Q: The target is bacterial dipicolinate synthase subunit B, or possibly one domain of it: MIGYAICGSFCTFKKSLEALGELISAGYDVQPIMSERAYSTDTRFFAAEDFRSRLREITKREIIHTVEDAEPLGPKRPLDALIIAPCTGNTLAKIARGITDTAVTMAAKAHLRCDRPLLIALASNDAMSQNLQNIASLITRRGVYLVPMRQDDPVGKPHSLVADMSMLGDSLAAMKNGQQLRPLFLEPKG

The starting design is a 66-residue minibinder: MSKDKKKKEKEFKKLKKEIDEKIEEVIKLLKLHDQDGSGDPKELQKAKREFFKVIDEVIDNRKKDD

Predicted complex (target, then binder):
Amino acid sequence: MIGYAICGSFCTFKKSLEALGELISAGYDVQPIMSERAYSTDTRFFAAEDFRSRLREITKREIIHTVEDAEPLGPKRPLDALIIAPCTGNTLAKIARGITDTAVTMAAKAHLRCDRPLLIALASNDAMSQNLQNIASLITRRGVYLVPMRQDDPVGKPHSLVADMSMLGDSLAAMKNGQQLRPLFLEPKG
Amino acid sequence: MSKDKKKKEKEFKKLKKEIDEKIEEVIKLLKLHDQDGSGDPKELQKAKREFFKVIDEVIDNRKKDD
């Protein structure tokens, strides 16, 4: 059972669903998890209900979106791995600080306390400030791995850092072998 | 052994200092970009790459429980 947690970086939702679809096609059994903001917010990318319906169809499971429902995912209902894709900079900071006020942050804390692997696909417009320190803090923990990241527009958006969702499957495979997929910081596209 | 553990702790302390230095360099260069678009985009990208090189060293240091 793989946990697949989705935070409110809405511009990456289509690519996150594509990466999830590839995991399902590869035969993984997946438990969807959403932050409340991702769960309930209508955006120009998706109506919230449309996204939730797609997620339920792909996984054949109800979505965990409350702290109370996420709490058992550590000791009572262990996951083989937890993926957060996308992970906002805010969620990254909360995980680094041990704050558990969303389903995603609670699942991450409960999962890491069980010494099970966590894969983070960061998607943040403001990653290159305090979140560099949060990245460094989290990566010192055994069992924390990152999907390789790039900047889509390093001149126009120099703070931005976004995981390449097409590398999520390869990152999961590497993580299962205790390996971090590299390079972590990718060349800009084209 | 206790010697191996002390060596790992010393290396980690050195890496933590290096992380802080690389973060300060990225933040410095980002401020130049934010204020008026001045600064060399190549220098900023280099600073970012240097930070992630240190992250790679941190990952290598933590793998020793395999």

How does it sit on the target?

A: Every structure and outcome here is a computed prediction, with no measurement behind it. Residues numbered above 100 are the target's, and the rest are the binder's. Helix 1 lays Phe12, Ile19, Ile23 and Val26 along the target's helical surface from Leu132 to Thr140. Helix 2 sets Phe52 against Met149, Leu161 and Phe185, pairs Asp56 and Asp60 with Arg182, and extends Arg62 to the backbone around Arg141.

Q: What does P41Y/K63D do?

A: Both sites are on helix 2, where Pro41 grazes Val155 and Lys63 brushes Gly178 and Gln179. The variant ranks higher than the start and becomes the current lead. Tyr41 rests against Pro154 and Val155, while Asp63 stays peripheral. An aromatic ring covering this nonpolar loop plausibly helps, though the two mutations are not tested separately.

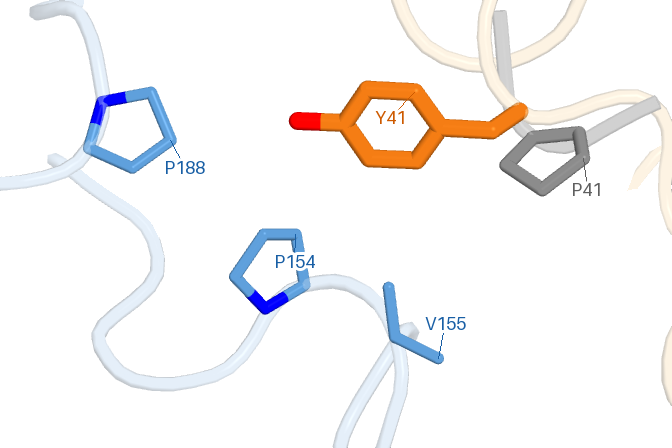
P41Y beside Pro154, Val155 and Pro188, with the old side chain gray, the new one orange and target residues blue. Dashes in these pictures mark polar contacts in a single prediction; some don't hold up in repeat predictions, and the text doesn't count them.

Q: What about F12Y/I55T/D56S?

A: Phe12 touches Thr140, Ile55 lies against Ala136 and Ile139, and Asp56 forms a salt bridge with Arg182. This ranks far lower than the current lead. Tyr12 still meets Thr140, Thr55 touches Ile139 and Leu184, and Ser56 trades the salt bridge for a hydrogen bond from its backbone. Hydroxyls near nonpolar surface may be costly, but the contacts single out no cause.

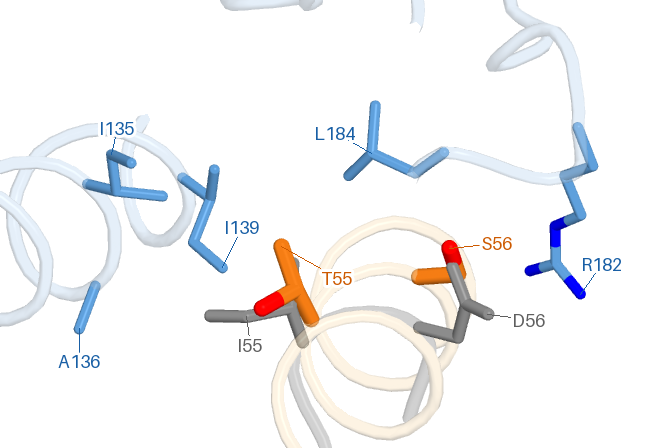
I55T/D56S with target Ile135, Ala136, Ile139, Arg182 and Leu184.

Q: And K14E/K48I?

A: Lys14, on helix 1, has no lasting target contact. Lys48, on helix 2, leans on Met128, Gln151 and Phe185 and hydrogen-bonds to Gln151. The ranking is about level, so the current lead stays. Ile48 keeps those neighbors without the hydrogen bond, suggesting that a hydrocarbon side chain suffices here.

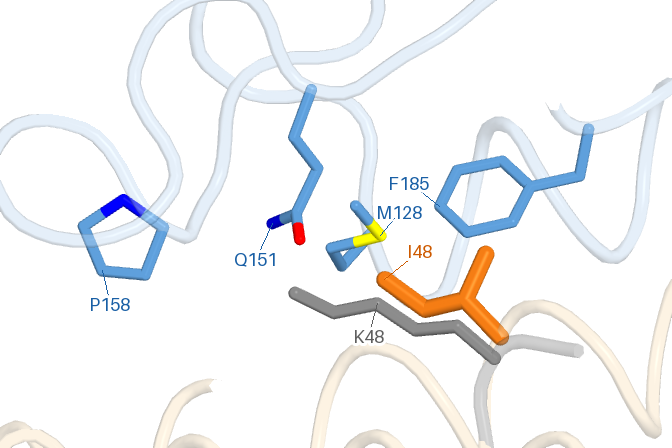
K48I among target Met128, Gln151, Pro158 and Phe185.

Q: How does F12W/V26I/R49P/R62K fare?

A: Phe12 meets Thr140, Val26 meets Leu132, and Arg49 lies on Phe185. Arg62 hydrogen-bonds to the backbone of Ile139, Arg141 and Val144. The variant ranks far lower, and its placement on the target is uncertain. Proline may disrupt helix 2, and lysine cannot reproduce arginine's spread of hydrogen bonds, but neither effect is isolated.

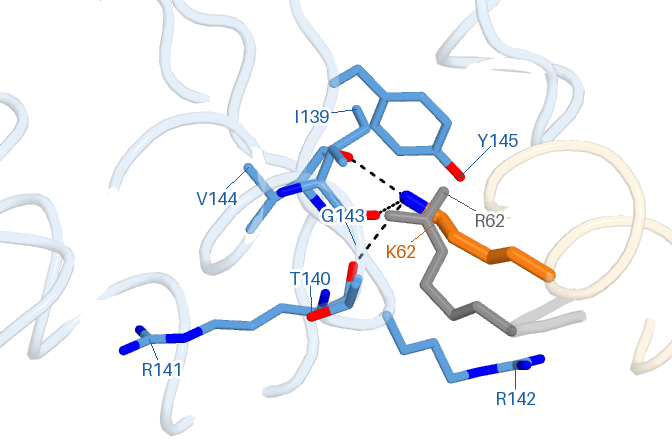
R62K beside the target stretch from Ile139 to Tyr145.

Q: What comes of I23F/K48V/F51M/R62L?

A: Ile23 touches Leu132 and Gln133, Lys48 sits by Met128, Gln151 and Phe185, Phe51 contacts Leu132 from helix 2, and Arg62 holds the target backbone. It ranks far lower, with no dependable binding geometry. Leucine's side chain cannot donate hydrogen bonds, which may matter, as may the reshaping around Leu132.

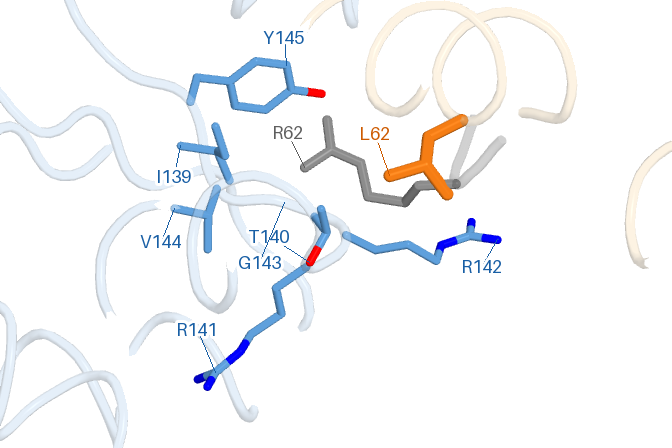
R62L with target residues Ile139 through Tyr145.

Q: What happens with F51W/I55L/V58P?

A: Along helix 2, Phe51 touches Leu132, Ile55 touches Ala136 and Ile139, and Val58 touches Thr140. The combination ranks far lower. Trp51 adds Ile135 and Leu55 keeps the same partners, but Pro58 leaves Thr140, and Ile19, Tyr41 and Ile59 lose contacts. Proline lacks the amide hydrogen that a helix uses, so distortion is a reasonable guess.

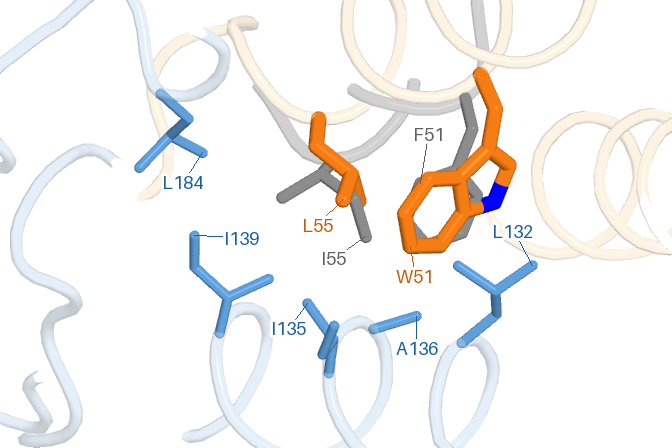
F51W/I55L near target Leu132, Ile135, Ala136, Ile139 and Leu184.

Q: How about F12M/K48I/E57Q/D66N?

A: Phe12 rests on Thr140, and Lys48 on Met128, Gln151 and Phe185. Glu57 in helix 2 and Asp66 in the tail have no stable partners. This ranks higher and is carried forward as the current lead. Met12 only skims Thr140, Ile48 keeps the packing, and Gln57 stays free. Asn66 hydrogen-bonds to Arg142, and Val26 and Gln45 gain contacts. Since K48I made little difference alongside K14E, the benefit may come from the other mutations or from the combination.

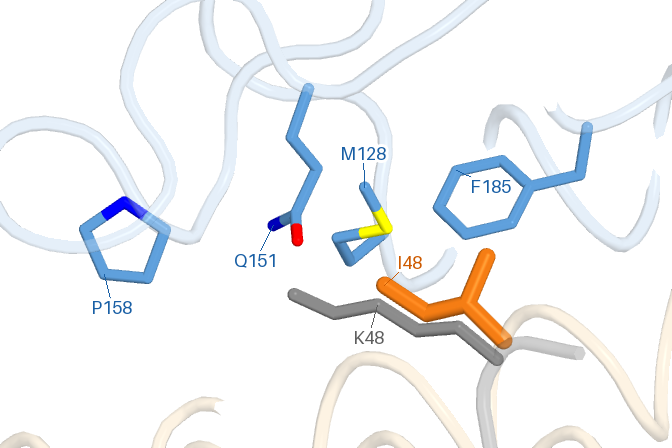
K48I facing target Met128, Gln151, Pro158 and Phe185.

Q: Where does D34E/V58A/I59A/R62Q land?

A: Asp34, on helix 1, hydrogen-bonds to His159. Val58 covers Ile139 and Thr140, Ile59 covers Ile139 and Gln180, and Arg62 bonds to the adjacent backbone. The variant ranks far lower. Glu34 keeps its bond and Ala59 its neighbors, but Ala58 hardly reaches Thr140, and Gln62 merely rests against it. Thinner packing and lost hydrogen bonds probably both weaken this end of the modelled interface.

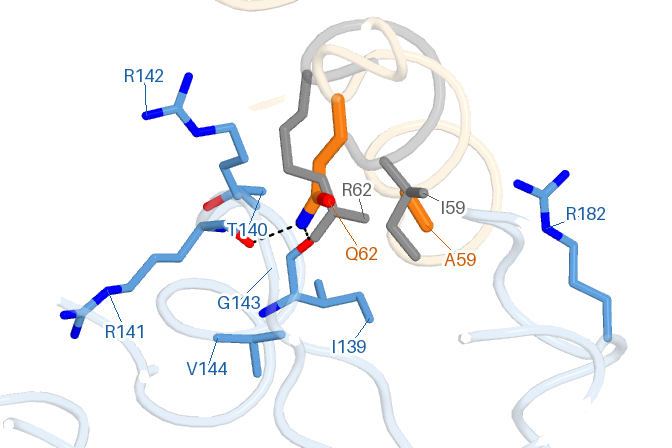
I59A/R62Q near target Ile139 through Val144 and Arg182.

Q: And K7R/E18Q/R62Q?

A: Lys7 and Glu18, on helix 1, make no sustained contact, whereas Arg62 bonds to Ile139, Arg141 and Val144. This one ranks lower. Arg7 and Gln18 remain off the interface, and Gln62 bonds to the Thr140 backbone in place of the old network. That points toward Arg62, whose broad, charged guanidinium group suits a cluster of backbone carbonyls.

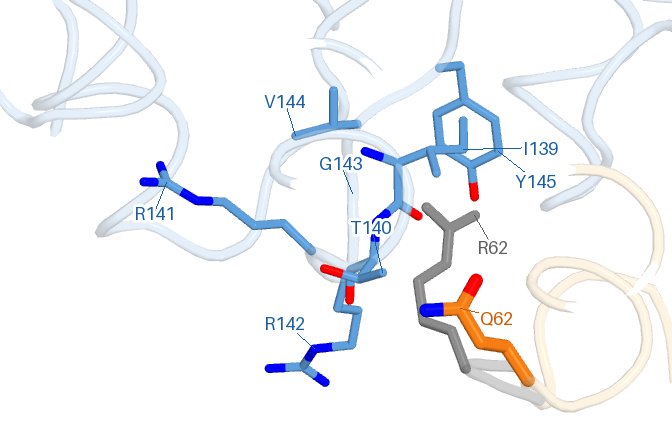
R62Q alongside target Ile139 through Tyr145.

Q: What does Q45M/R49K change?

A: On helix 2, Gln45 hydrogen-bonds to Gln151 and touches Phe185 and Pro188, while Arg49 pairs with Glu187. The ranking hardly moves, and neither mutation is kept. Met45 lies against Pro154 and Pro188, and Lys49 retains the salt bridge and touches Phe185. Either positive residue seems to serve, and nonpolar contact may offset the lost hydrogen bond.

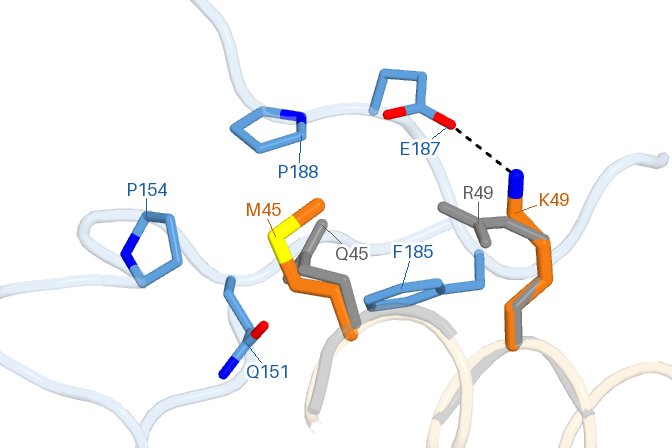
Q45M/R49K with target Gln151, Pro154, Phe185, Glu187 and Pro188.

Q: What is predicted for F51M/F52P/R62S?

A: Phe51 touches Leu132, Phe52 nestles among Met149, Leu161, Leu184 and Phe185, and Arg62 engages the target backbone. The variant ranks far lower and cannot be placed reliably. Losing a large buried ring, putting proline mid-helix and shortening residue 62 could each contribute.

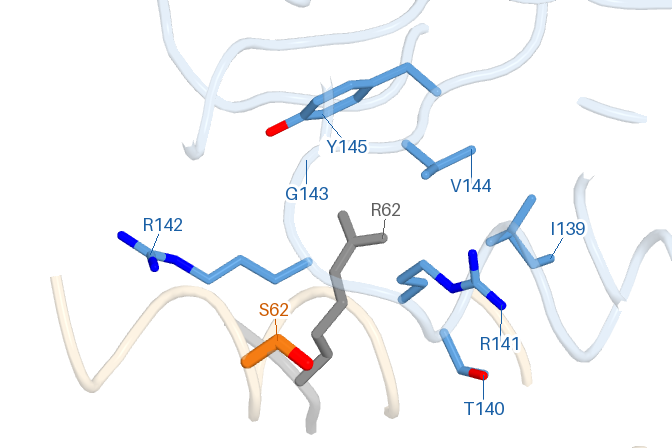
R62S next to target Ile139 through Tyr145.

Q: And for I27Y/I48Y/F51R/R62V?

A: Ile27, on helix 1, touches Ser129, and Ile48 meets Met128, Gln151 and Phe185. Phe51 lies on Leu132, and Arg62 makes its backbone bonds. This set ranks far lower. No trustworthy arrangement emerges, so crowding by the tyrosines, a charge beside Leu132 and the loss of Arg62 are only possible explanations.

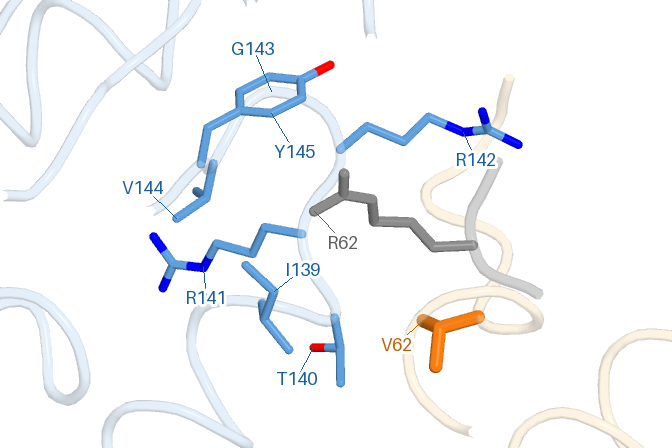
R62V near target Ile139 through Tyr145, with the variant superimposed on the earlier design's pose.

Q: How does D34E/Q45K/I55V/R62T compare?

A: Asp34 bonds to His159, Gln45 to Gln151, and Arg62 to the backbone around Arg141, while Ile55 covers Ala136 and Ile139. It ranks lower than the current lead. Glu34 preserves its bond and Lys45 pairs with Glu187, but Val55 and Thr62 make only glancing contact, and Asp56 loses Arg182. The missing Arg62 network is again a likely contributor.

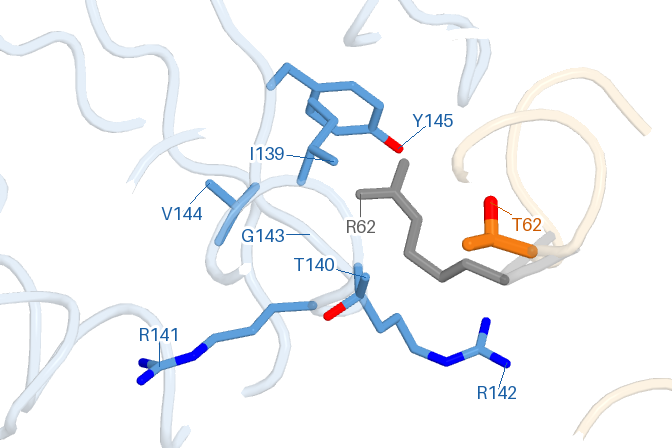
R62T by the target segment from Ile139 to Tyr145.

Q: What about K8L/D56E/D60N/K64R?

A: Lys8, on helix 1, sits near the similarly charged Arg142, which Lys64 brushes. Asp56 and Asp60 both form salt bridges with Arg182. The result is roughly a tie, leaving the current lead in place. Leu8 has no steady partner, and Arg64 remains marginal. Glu56 lies against Arg182 and bonds to the Leu184 backbone, while Asn60 hydrogen-bonds to Arg182. The salt bridges appear replaceable, although relief of charge repulsion could mask a cost.

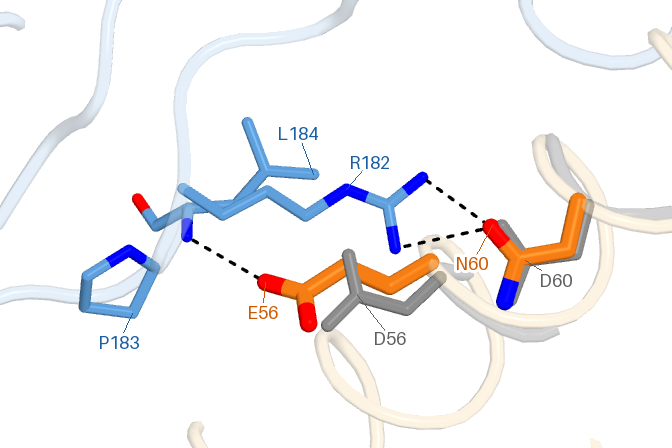
D56E/D60N beside target Arg182, Pro183 and Leu184.

Q: How does H33Y/I55A/D56G fare?

A: His33, on helix 1, touches Pro158, Ile55 contacts Ala136 and Ile139, and Asp56 pairs with Arg182. The variant ranks higher and takes over as the current lead. Tyr33 lies on Pro158, Ala55 scarcely reaches the target, and the Gly56 backbone bonds to Arg182. Phe51 gains Ala136, and Phe52 gains Leu132 and Ile135. Smaller neighbors may let these rings settle closer, and tyrosine may suit the proline surface, but the credit cannot be divided.

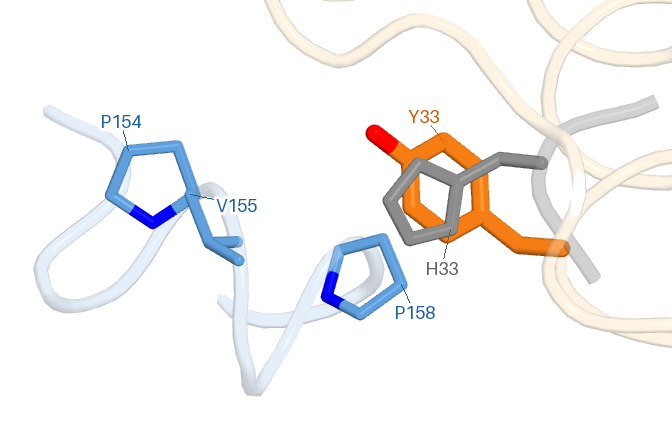
H33Y with target Pro154, Val155 and Pro158.

Q: What does I19M/I27G/D60E do?

A: Ile19 meets Ala136, Ile27 meets Ser129, and Asp60 pairs with Arg182. It ranks about the same and is not adopted. Met19 also reaches Ile139, Gly27 largely gives up Ser129, and Glu60 maintains the salt bridge. Small gains and losses may cancel.

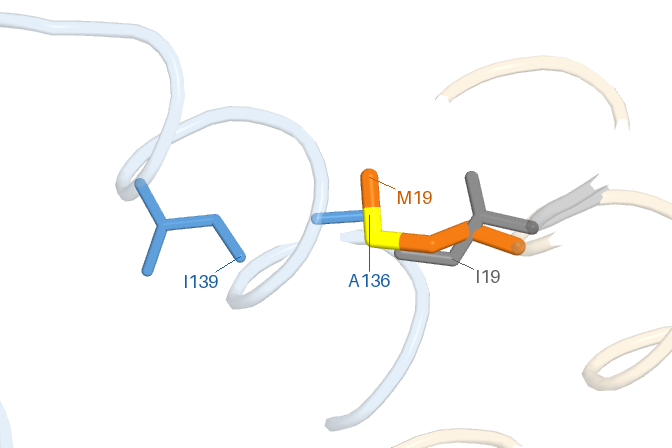
I19M beside target Ala136 and Ile139.

Q: And I23V/L44I/V58A/D63F?

A: Ile23 touches Leu132 and Gln133. On helix 2, Leu44 touches Pro158, Val58 covers Ile139 and Thr140, and Asp63 grazes Arg142, Tyr145 and Gly178. This ranks far lower. Val23 keeps its partners and Phe63 rests on Tyr145, but Ile44 leaves Pro158 and Ala58 only brushes Thr140. Lost packing is a plausible cause, particularly as every variant that alters Val58 falls steeply, though always with other mutations present.

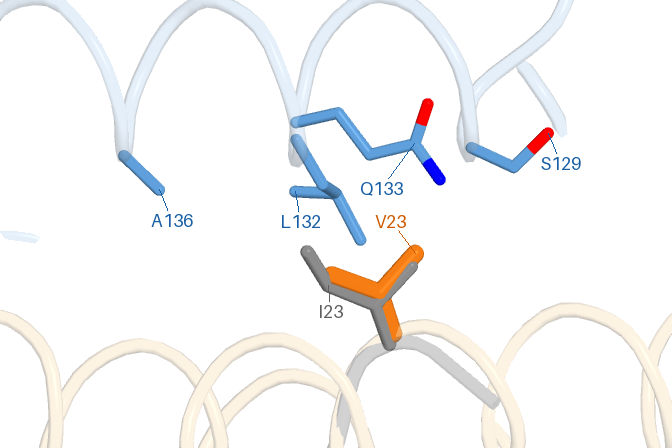
I23V among target Ser129, Leu132, Gln133 and Ala136.

Q: Which design is best overall?

A: The best carries F12M/H33Y/P41Y/K48I/I55A/D56G/E57Q/K63D/D66N. It ranks far higher than the start, and its interface is predicted with confidence.

Its sequence is: MSKDKKKKEKEMKKLKKEIDEKIEEVIKLLKLYDQDGSGDYKELQKAIREFFKVAGQVIDNRDKDN

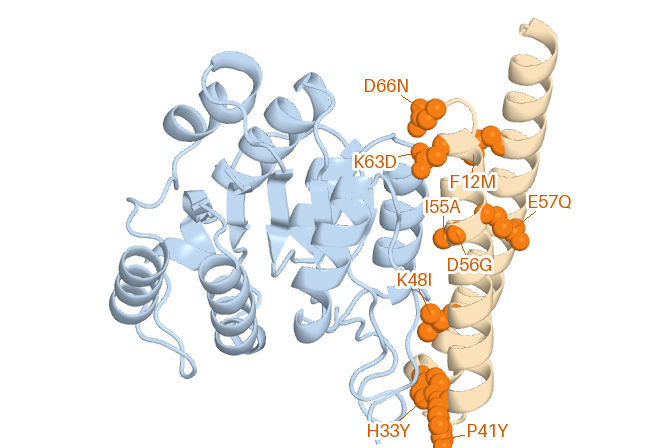
The whole final complex, with the target pale blue, the binder pale orange and side chains that differ from the start as orange spheres.

Q: What does this target want from a binder?

A: The predictions favor a nonpolar core, with Phe51 and Phe52 against Leu132 and Ile135, and Phe52 also reaching Met149, Leu161, Leu184 and Phe185. Aliphatic residues at binder positions 19, 23, 26, 30 and 48 surround them. At one end, the favored designs keep Val58 and Ile59 over Ile139, and Arg62 bonded to the target backbone. At the other, Tyr33, Tyr41 and Leu44 cover the loop from Pro154 to Pro158, with an acidic residue at 34 bonding to His159.

Lysine or arginine at 49 complements Glu187. The salt bridges to Arg182 look negotiable, and positions 55 and 56 can be small, at least as alanine and glycine together with Tyr33. The predictions disfavor replacing Arg62, Phe51 or Val58, or putting proline within helix 2, although each of these warnings rests on variants with several mutations.